Side-chain swaps in a minibinder for RNA polymerase subunit 8B

The target is subunit 8B of DNA-directed RNA polymerases II, IV and V from Arabidopsis thaliana.

Target sequence: MASNIIMFEDIFVVDKLDPDGKKFDKVTRVEARSHNLEMFMHLDVNTEVYPLAVGDKFTLAMAPTLNLDGTPDTGYFTPGAKKTLADKYEYIMHGKLYKISERDGKTPKAELYVSFGGLLMLLQGDPAHISHFELDQRLFLLMRKL

Starting binder sequence: GLEELVKKYKEKVDYLKKNNKGSLAYSVFQRLFFEAVGDPEESPFKFTEEELEFVLEDSLESYKNSKSKDILRSIVYVKKR

Here is the predicted structure of the unmutated complex.
């Protein structure tokens, strides 16, 4: 397939649930790490509808559009109306990347901050793996358990 | 500062608590509020005032546009079963 709409993809393992000890109904803060790209992630998930447990593995992908031909998203998603990237995943959020930062030092780390309607993601790792994301970019986060 | 921003949103928090206790919308907003007034040095997100305002508004917009108090608009797909 020549059209590659996936901006990021890796397999993550859940390390911790709600590591600060605070519990909120229906929302769980997940800490996870990826194997191939060695990323670290904090992610808020609606675990009432998408349960996760420590040790679970899942594929996480990010894309600017769900349209398989790469055309821009229309702002309205209708499950099942036509084939989209959603057909390959189980849980999808749409949000906005509101902050990109880089930590200085001998081993520079990039940080992406995304809000999915207040459900937050922080993704940290080697800048080379996430250098193509842009501030204020709208994107989809897609998850599927292994 | 962050405390002033939290006071600005207090009415909305009180509304959500009264009308949506136990909903996803309330939980999301409540967690963001905790990040702002709890121990911000323990938070991985370390909001500036502008960033916190953005995520609070983002959560309210997602709630306002939701089809259900239990599913935010930002959650666009959940596979049945």
């Amino acid at each position: 397939m020549a059209s590659n709409i996936i901006m990021f993809e890796d397999i993550f393992v859940v390390d911790k649930l709600d590591p600060d000890g605070k519990k909120f109904d229906k929302v769980t803060r997940v800490e996870a790490r990826s194997h191939n790209l060695e990323m670290f992630m904090h992610l808020d998930v609606n675990t009432e509808v998408y349960p996760l447990a420590v040790g679970d593995k899942f594929t996480l992908a990010m894309a600017p559009t769900l349209n398989l031909d790469g055309t821009p998203d229309t702002g309205y998603f209708t499950p099942g109306a036509k084939k989209t990237l959603a057909d390959k995943y189980e849980y999808i959020m749409h949000g906005k990347l509101y902050k990109i930062s880089e930590r200085d030092g001998k081993t520079p780390k990039a940080e992406l901050y995304v809000s999915f309607g207040g459900l937050l993601m922080l993704l940290q790792g080697d800048p080379a793996h996430i250098s193509h994301f842009e501030l204020d970019q709208r994107l989809f986060l897609l998850m599927r358990k292994l | 500062g962050l405390e002033e921003l939290v006071k600005k949103y207090k009415e909305k928090v009180d509304y959500l608590k009264k009308n949506n206790k136990g909903s996803l919308a309330y939980s999301v907003f409540q967690r963001l509020f905790f990040e702002a007034v709890g121990d911000p040095e323990e938070s991985p997100f370390k909001f500036t005032e502008e960033e916190l305002e953005f995520v609070l508004e983002d959560s309210l917009e997602s709630y306002k546009n939701s089809k259900s108090k239990d599913i935010l608009r930002s959650i666009v797909y959940v596979k049945k079963r």

All structures and outcomes here are computed predictions, not measurements.

The first variant carries Q30->E and F34->D in helix 2 and S59->A in helix 3. Binder Q30 and F34 rest against target F24, F34 also meets target K22, and S59 only grazes target G117 and G118. In predicted binding, this variant outperforms the starting design and becomes the parent. The old contacts persist, and binder D34 adds a salt bridge to target K22. A carboxylate plausibly suits that lysine better than a phenyl ring does, though the three swaps share the credit.

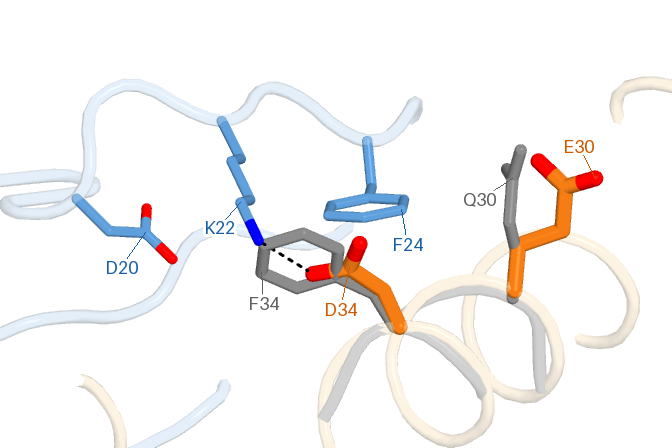
F34->D and Q30->E are shown with target D20, K22 and F24, with old side chains gray, new ones orange and target residues blue. These views use one predicted model apiece and draw its polar contacts as dashes; the text counts only contacts that most of the models share.

Next come L32->I and E35->D in helix 2, with D39->N and E42->K in the following loop. Binder L32 touches target L120, E35 pairs with target R29, and neither loop residue has a lasting contact. The predicted effect on binding is favorable, and all four swaps pass into the parent. Binder I32 now meets target G118, D35 keeps the salt bridge, and K42 reaches target D20. Shedding negative charge near that aspartate may help, but no swap is tested alone.

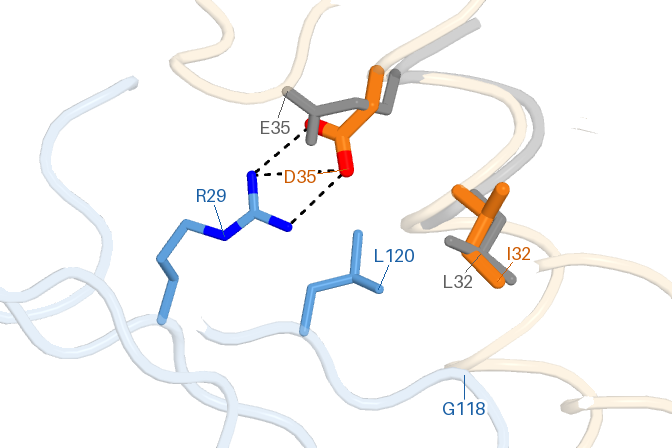
L32->I and E35->D are shown with target R29, G118 and L120.

L2->I and K10->Q alter helix 1 positions that make no steady contact, while V28->I enlarges a helix 2 residue lying against target G118 and L119. After these swaps, the modelled affinity is about the same, so the parent stays. Binder I28 has the same partners, suggesting there is room for an extra methyl group.

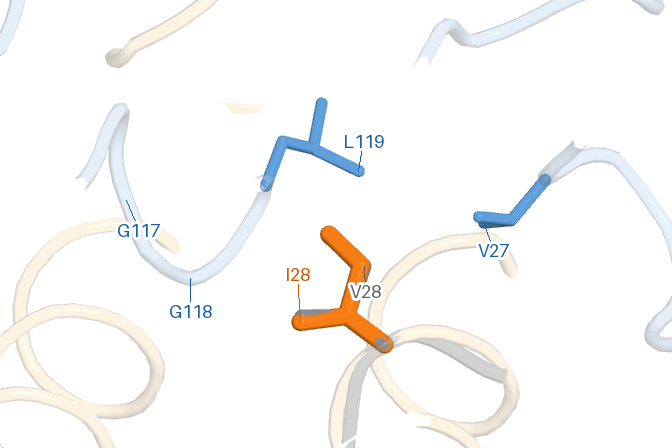
V28->I is shown with target V27, G117, G118 and L119.

Another variant combines E30->N, V55->S and K79->R. Binder E30 touches target F24, V55 in helix 3 sits against target Y98 and L120, and K79 in the tail pairs its backbone with target E90. Computed binding parallels that of the parent, which is retained. Binder S55 keeps only faint contacts, while R79 holds the backbone pairing and adds a salt bridge and hydrogen bond to target D87. Lost packing and new polar contacts may offset each other, or both may matter little.

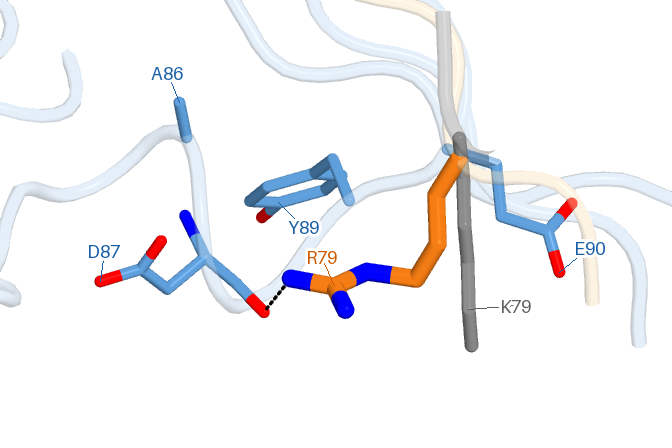
K79->R is shown with target A86, D87, Y89 and E90.

Now consider K42->N, V55->F, D58->R and V76->W. Binder K42 touches target D20, and V55 touches target Y98 and L120. Binder D58 in helix 3 hydrogen-bonds to target S115 and the G117 backbone, while V76 in the binder's strand pairs with target I92 and contacts target F140. The predicted effect on binding is strongly detrimental, and the variant is dropped. It cannot be placed on the target with confidence, so its contacts explain nothing. Bulky aromatics may overfill the valine sites, or arginine may break the aspartate's hydrogen bonds, but the blame cannot be assigned.

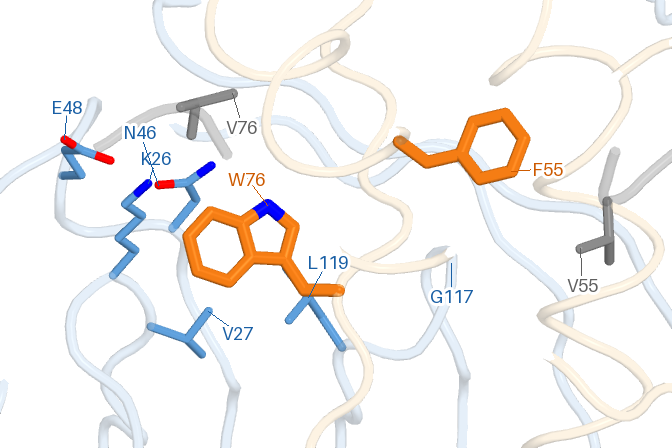
V76->W and V55->F are shown with target K26, V27, N46, E48, G117 and L119, with the old binder laid onto the new pose.

L72->S, R73->G and S74->N change the loop before the binder's strand, and Y77->K changes the strand itself. Binder L72 touches target L119, R73 touches target Y76, S74 hydrogen-bonds to target H94 and F116, and Y77 lies among target F77, P79, E90 and I92. Afterward, the expected affinity is essentially unchanged, and the parent stands. Binder positions 72 and 73 lose contact, but N74 and K77 keep their backbone pairing with target H94 and I92. The lysine also bonds to the backbone of target A86 and Y89. Main-chain pairing probably makes this stretch tolerant of different side chains.

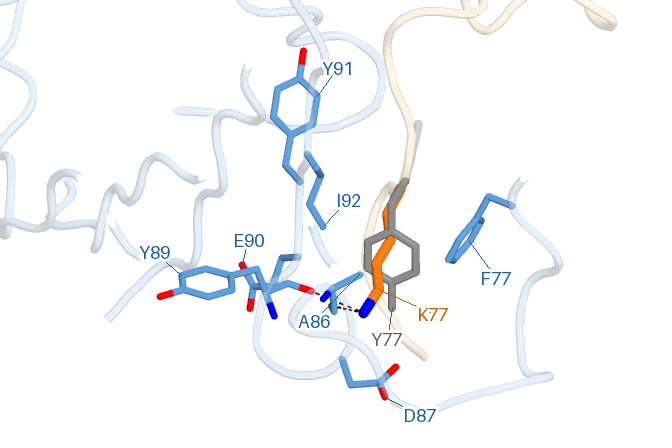
Y77->K is shown with target F77, A86, D87 and Y89 through I92.

The next set is S27->G, D35->E, S68->N and L72->I. Binder S27 in helix 2 hydrogen-bonds to the backbone of target D25, D35 pairs with target R29, loop residue S68 has no steady partner, and L72 touches target L119. This variant matches the parent in predicted binding and is set aside. Glycine loses the hydrogen bond, while binder I72 keeps its contact. Binder E35 keeps the salt bridge but approaches the like-charged target D20. Neither the serine hydroxyl nor the acid's length appears decisive.

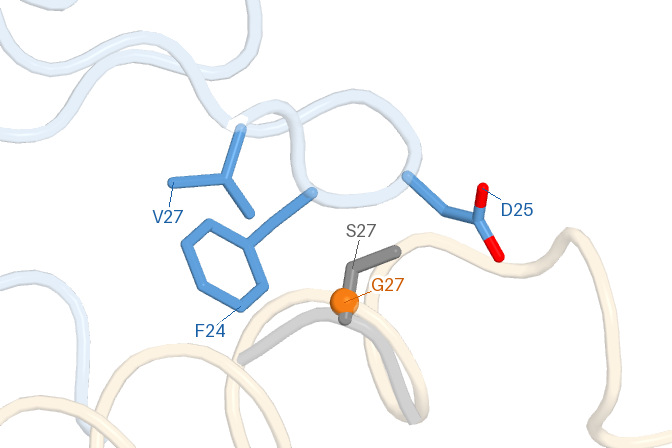
S27->G is shown with target F24, D25 and V27.

S27->K, P44->W, S74->L and V78->R come together. Binder S27 bonds to target D25 and S74 to target H94 and F116, while loop residue P44 touches target H42 and strand residue V78 touches target V49 and Y91. The computed effect on binding is neutral, leaving the parent in place. Binder W44 spreads across target F40, H42 and L122, and R78 bonds to the backbone of target V49 and E90. However, K27 and L74 lose the serines' hydrogen bonds, so gains and losses may cancel.

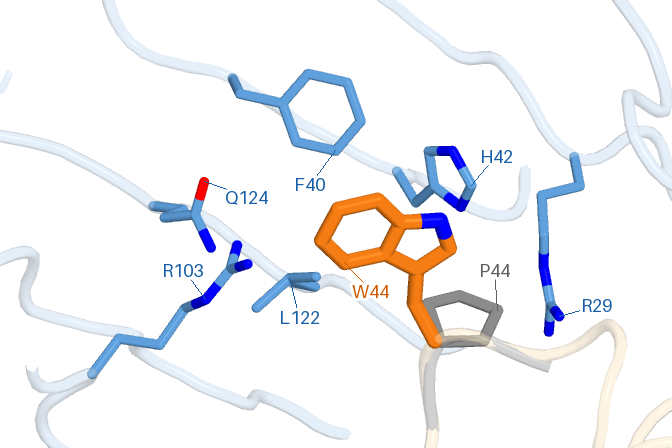
P44->W is shown with target R29, F40, H42, R103, L122 and Q124.

K17->F is then paired with V28->I. Binder K17 in helix 1 has no steady target contact, and V28 lies against target G118 and L119. After both swaps, the predicted affinity is slightly higher, and this variant becomes the parent. Binder F17 stays off the interface and I28 keeps the same neighbors, while V76 picks up target F77 and a few nearby contacts lapse. The contacts do not clearly explain the small gain, and V28->I gave none in its earlier combination.

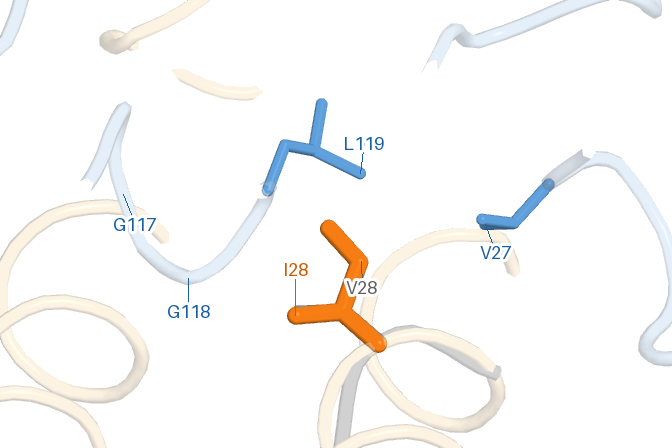
V28->I is shown beside target V27, G117, G118 and L119.

The following variant has L2->I, S27->A, R73->K and V76->I. In this parent, binder L2 and R73 lack steady contacts, S27 bonds to target D25, and V76 nestles among target F77, I92, H94 and F140. Its modelled binding is on a par with the parent's, so nothing carries forward. Binder A27 touches target D25 without the hydrogen bond, and I76 keeps its backbone pairing but loses target F140. A modestly larger aliphatic residue seems to fit the strand.

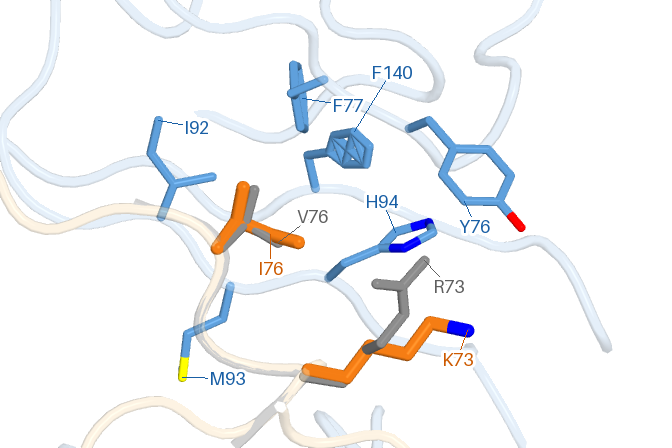
V76->I and R73->K are shown with target Y76, F77, I92, M93, H94 and F140.

S23->E changes a binder loop residue that brushes target K26, and V78->W replaces the valine against target V49 and Y91. Their effect on predicted binding is neutral, and the parent is kept. Binder E23 remains marginal, while W78 contacts target F77, A86, E90, Y91 and I92. Meanwhile, binder S74 loses its bonds to target H94 and F116, so the large ring may gain surface at the nearby loop's expense.

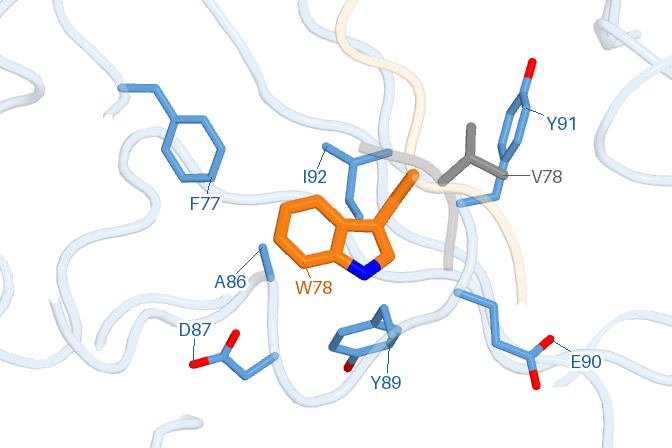
V78->W is shown with target F77, A86, D87 and Y89 through I92.

L2->I, K10->Q and Y15->K all fall in helix 1, at positions without steady target contacts. With these swaps, the computed affinity stays about level, and the parent is unchanged. The new residues do not engage the target either, which is the likely reason.

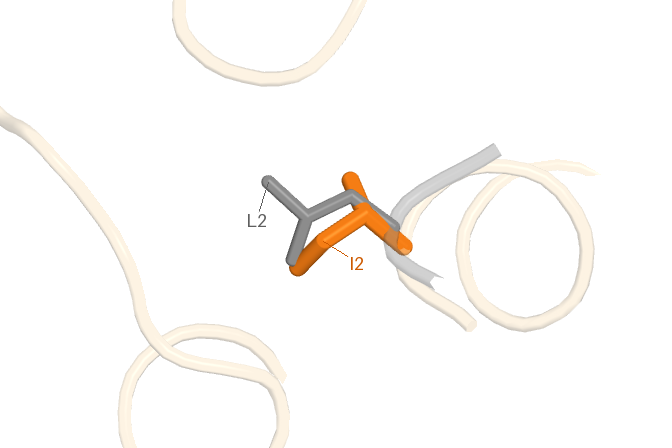
L2->I is shown, with no target residue close enough to draw.

S74->N, V76->I and Y77->K are next combined. Binder S74 bonds to target H94 and F116, while V76 and Y77 both touch target F77 and pair with the backbone of target I92. Expected binding parallels that of the parent, which remains in place. Those hydrogen bonds all survive, and binder K77 trades target F77 for bonds to the backbone of target A86 and Y89. Again, the strand's alignment seems to matter more than its exact side chains.

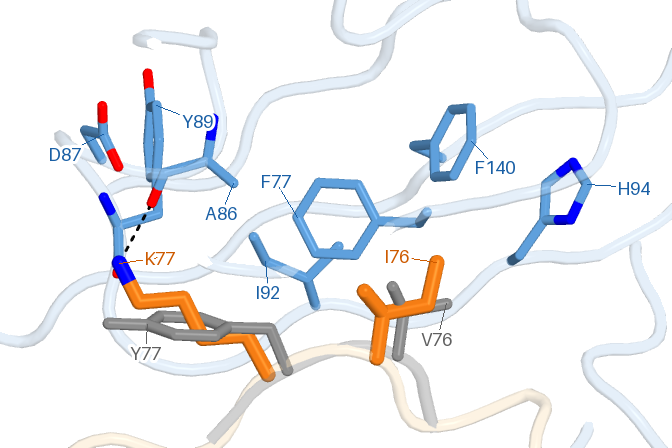
Y77->K and V76->I are shown with target F77, A86, D87, Y89, I92, H94 and F140.

S27->F and R31->Q both lie in helix 2. Binder S27 bonds to target D25, and R31 forms a salt bridge with target D20 while touching target F24 and the like-charged R29. The modelled effect on binding is neutral, and neither swap is kept. Binder F27 lies against target F24 and D25, Q31 hydrogen-bonds to target D44, and D34 moves its salt bridge from target K22 to K23. Removing the arginine gives up both an attraction and a repulsion, which may balance.

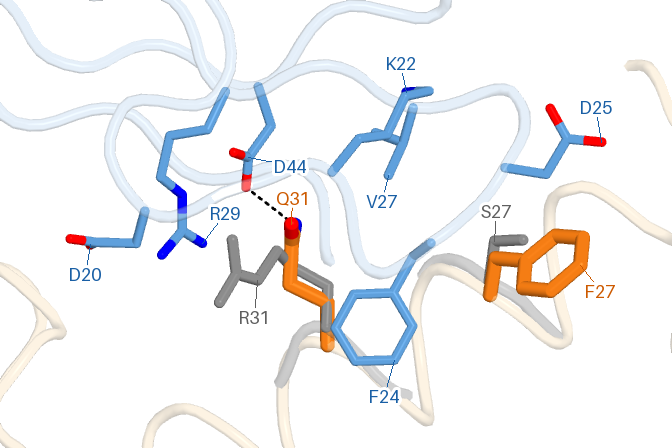
R31->Q and S27->F are shown with target D20, K22, F24, D25, V27, R29 and D44.

The best design overall carries K17->F, V28->I, Q30->E, L32->I, F34->D, E35->D, D39->N, E42->K and S59->A. Its predicted binding is far better than the starting design's, and its interface is modelled with confidence.

Final binder sequence: GLEELVKKYKEKVDYLFKNNKGSLAYSIFERIFDDAVGNPEKSPFKFTEEELEFVLEDALESYKNSKSKDILRSIVYVKKR

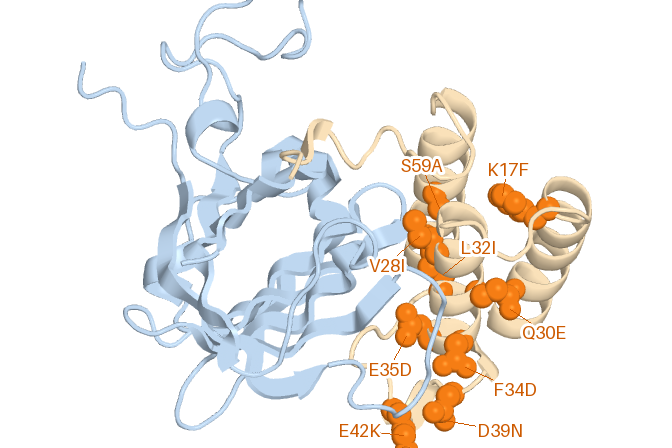
The whole final complex is shown with the target pale blue, the binder pale orange and side chains that differ from the start as orange spheres.

The predictions favor a binder that complements the mixed charges around target D20, K22 and R29. That means acids at binder positions 34 and 35 and a lysine at 42, though the evidence comes from grouped swaps. They also favor medium-sized aliphatic residues at binder 28 and 32 against target G118 and L119. Binder F45 covers the surface around target Y113 and L120 to L122, while binder E51, F54 and D58 engage target K99, Y98 and S115, respectively. None of these four is tested alone, so their value is inferred from their contacts.

At the binder's far end, the predictions favor a strand that pairs with the backbone of target E90 and I92, with valine or isoleucine at binder 76. Binder positions 27, 74, 77 and 78 accept varied side chains, and the extra contacts from tryptophan at 44 or 78 bring no predicted gain in the combinations tried. The thing to avoid is the combination of large aromatics at 55 and 76, arginine at 58 and loss of the lysine at 42.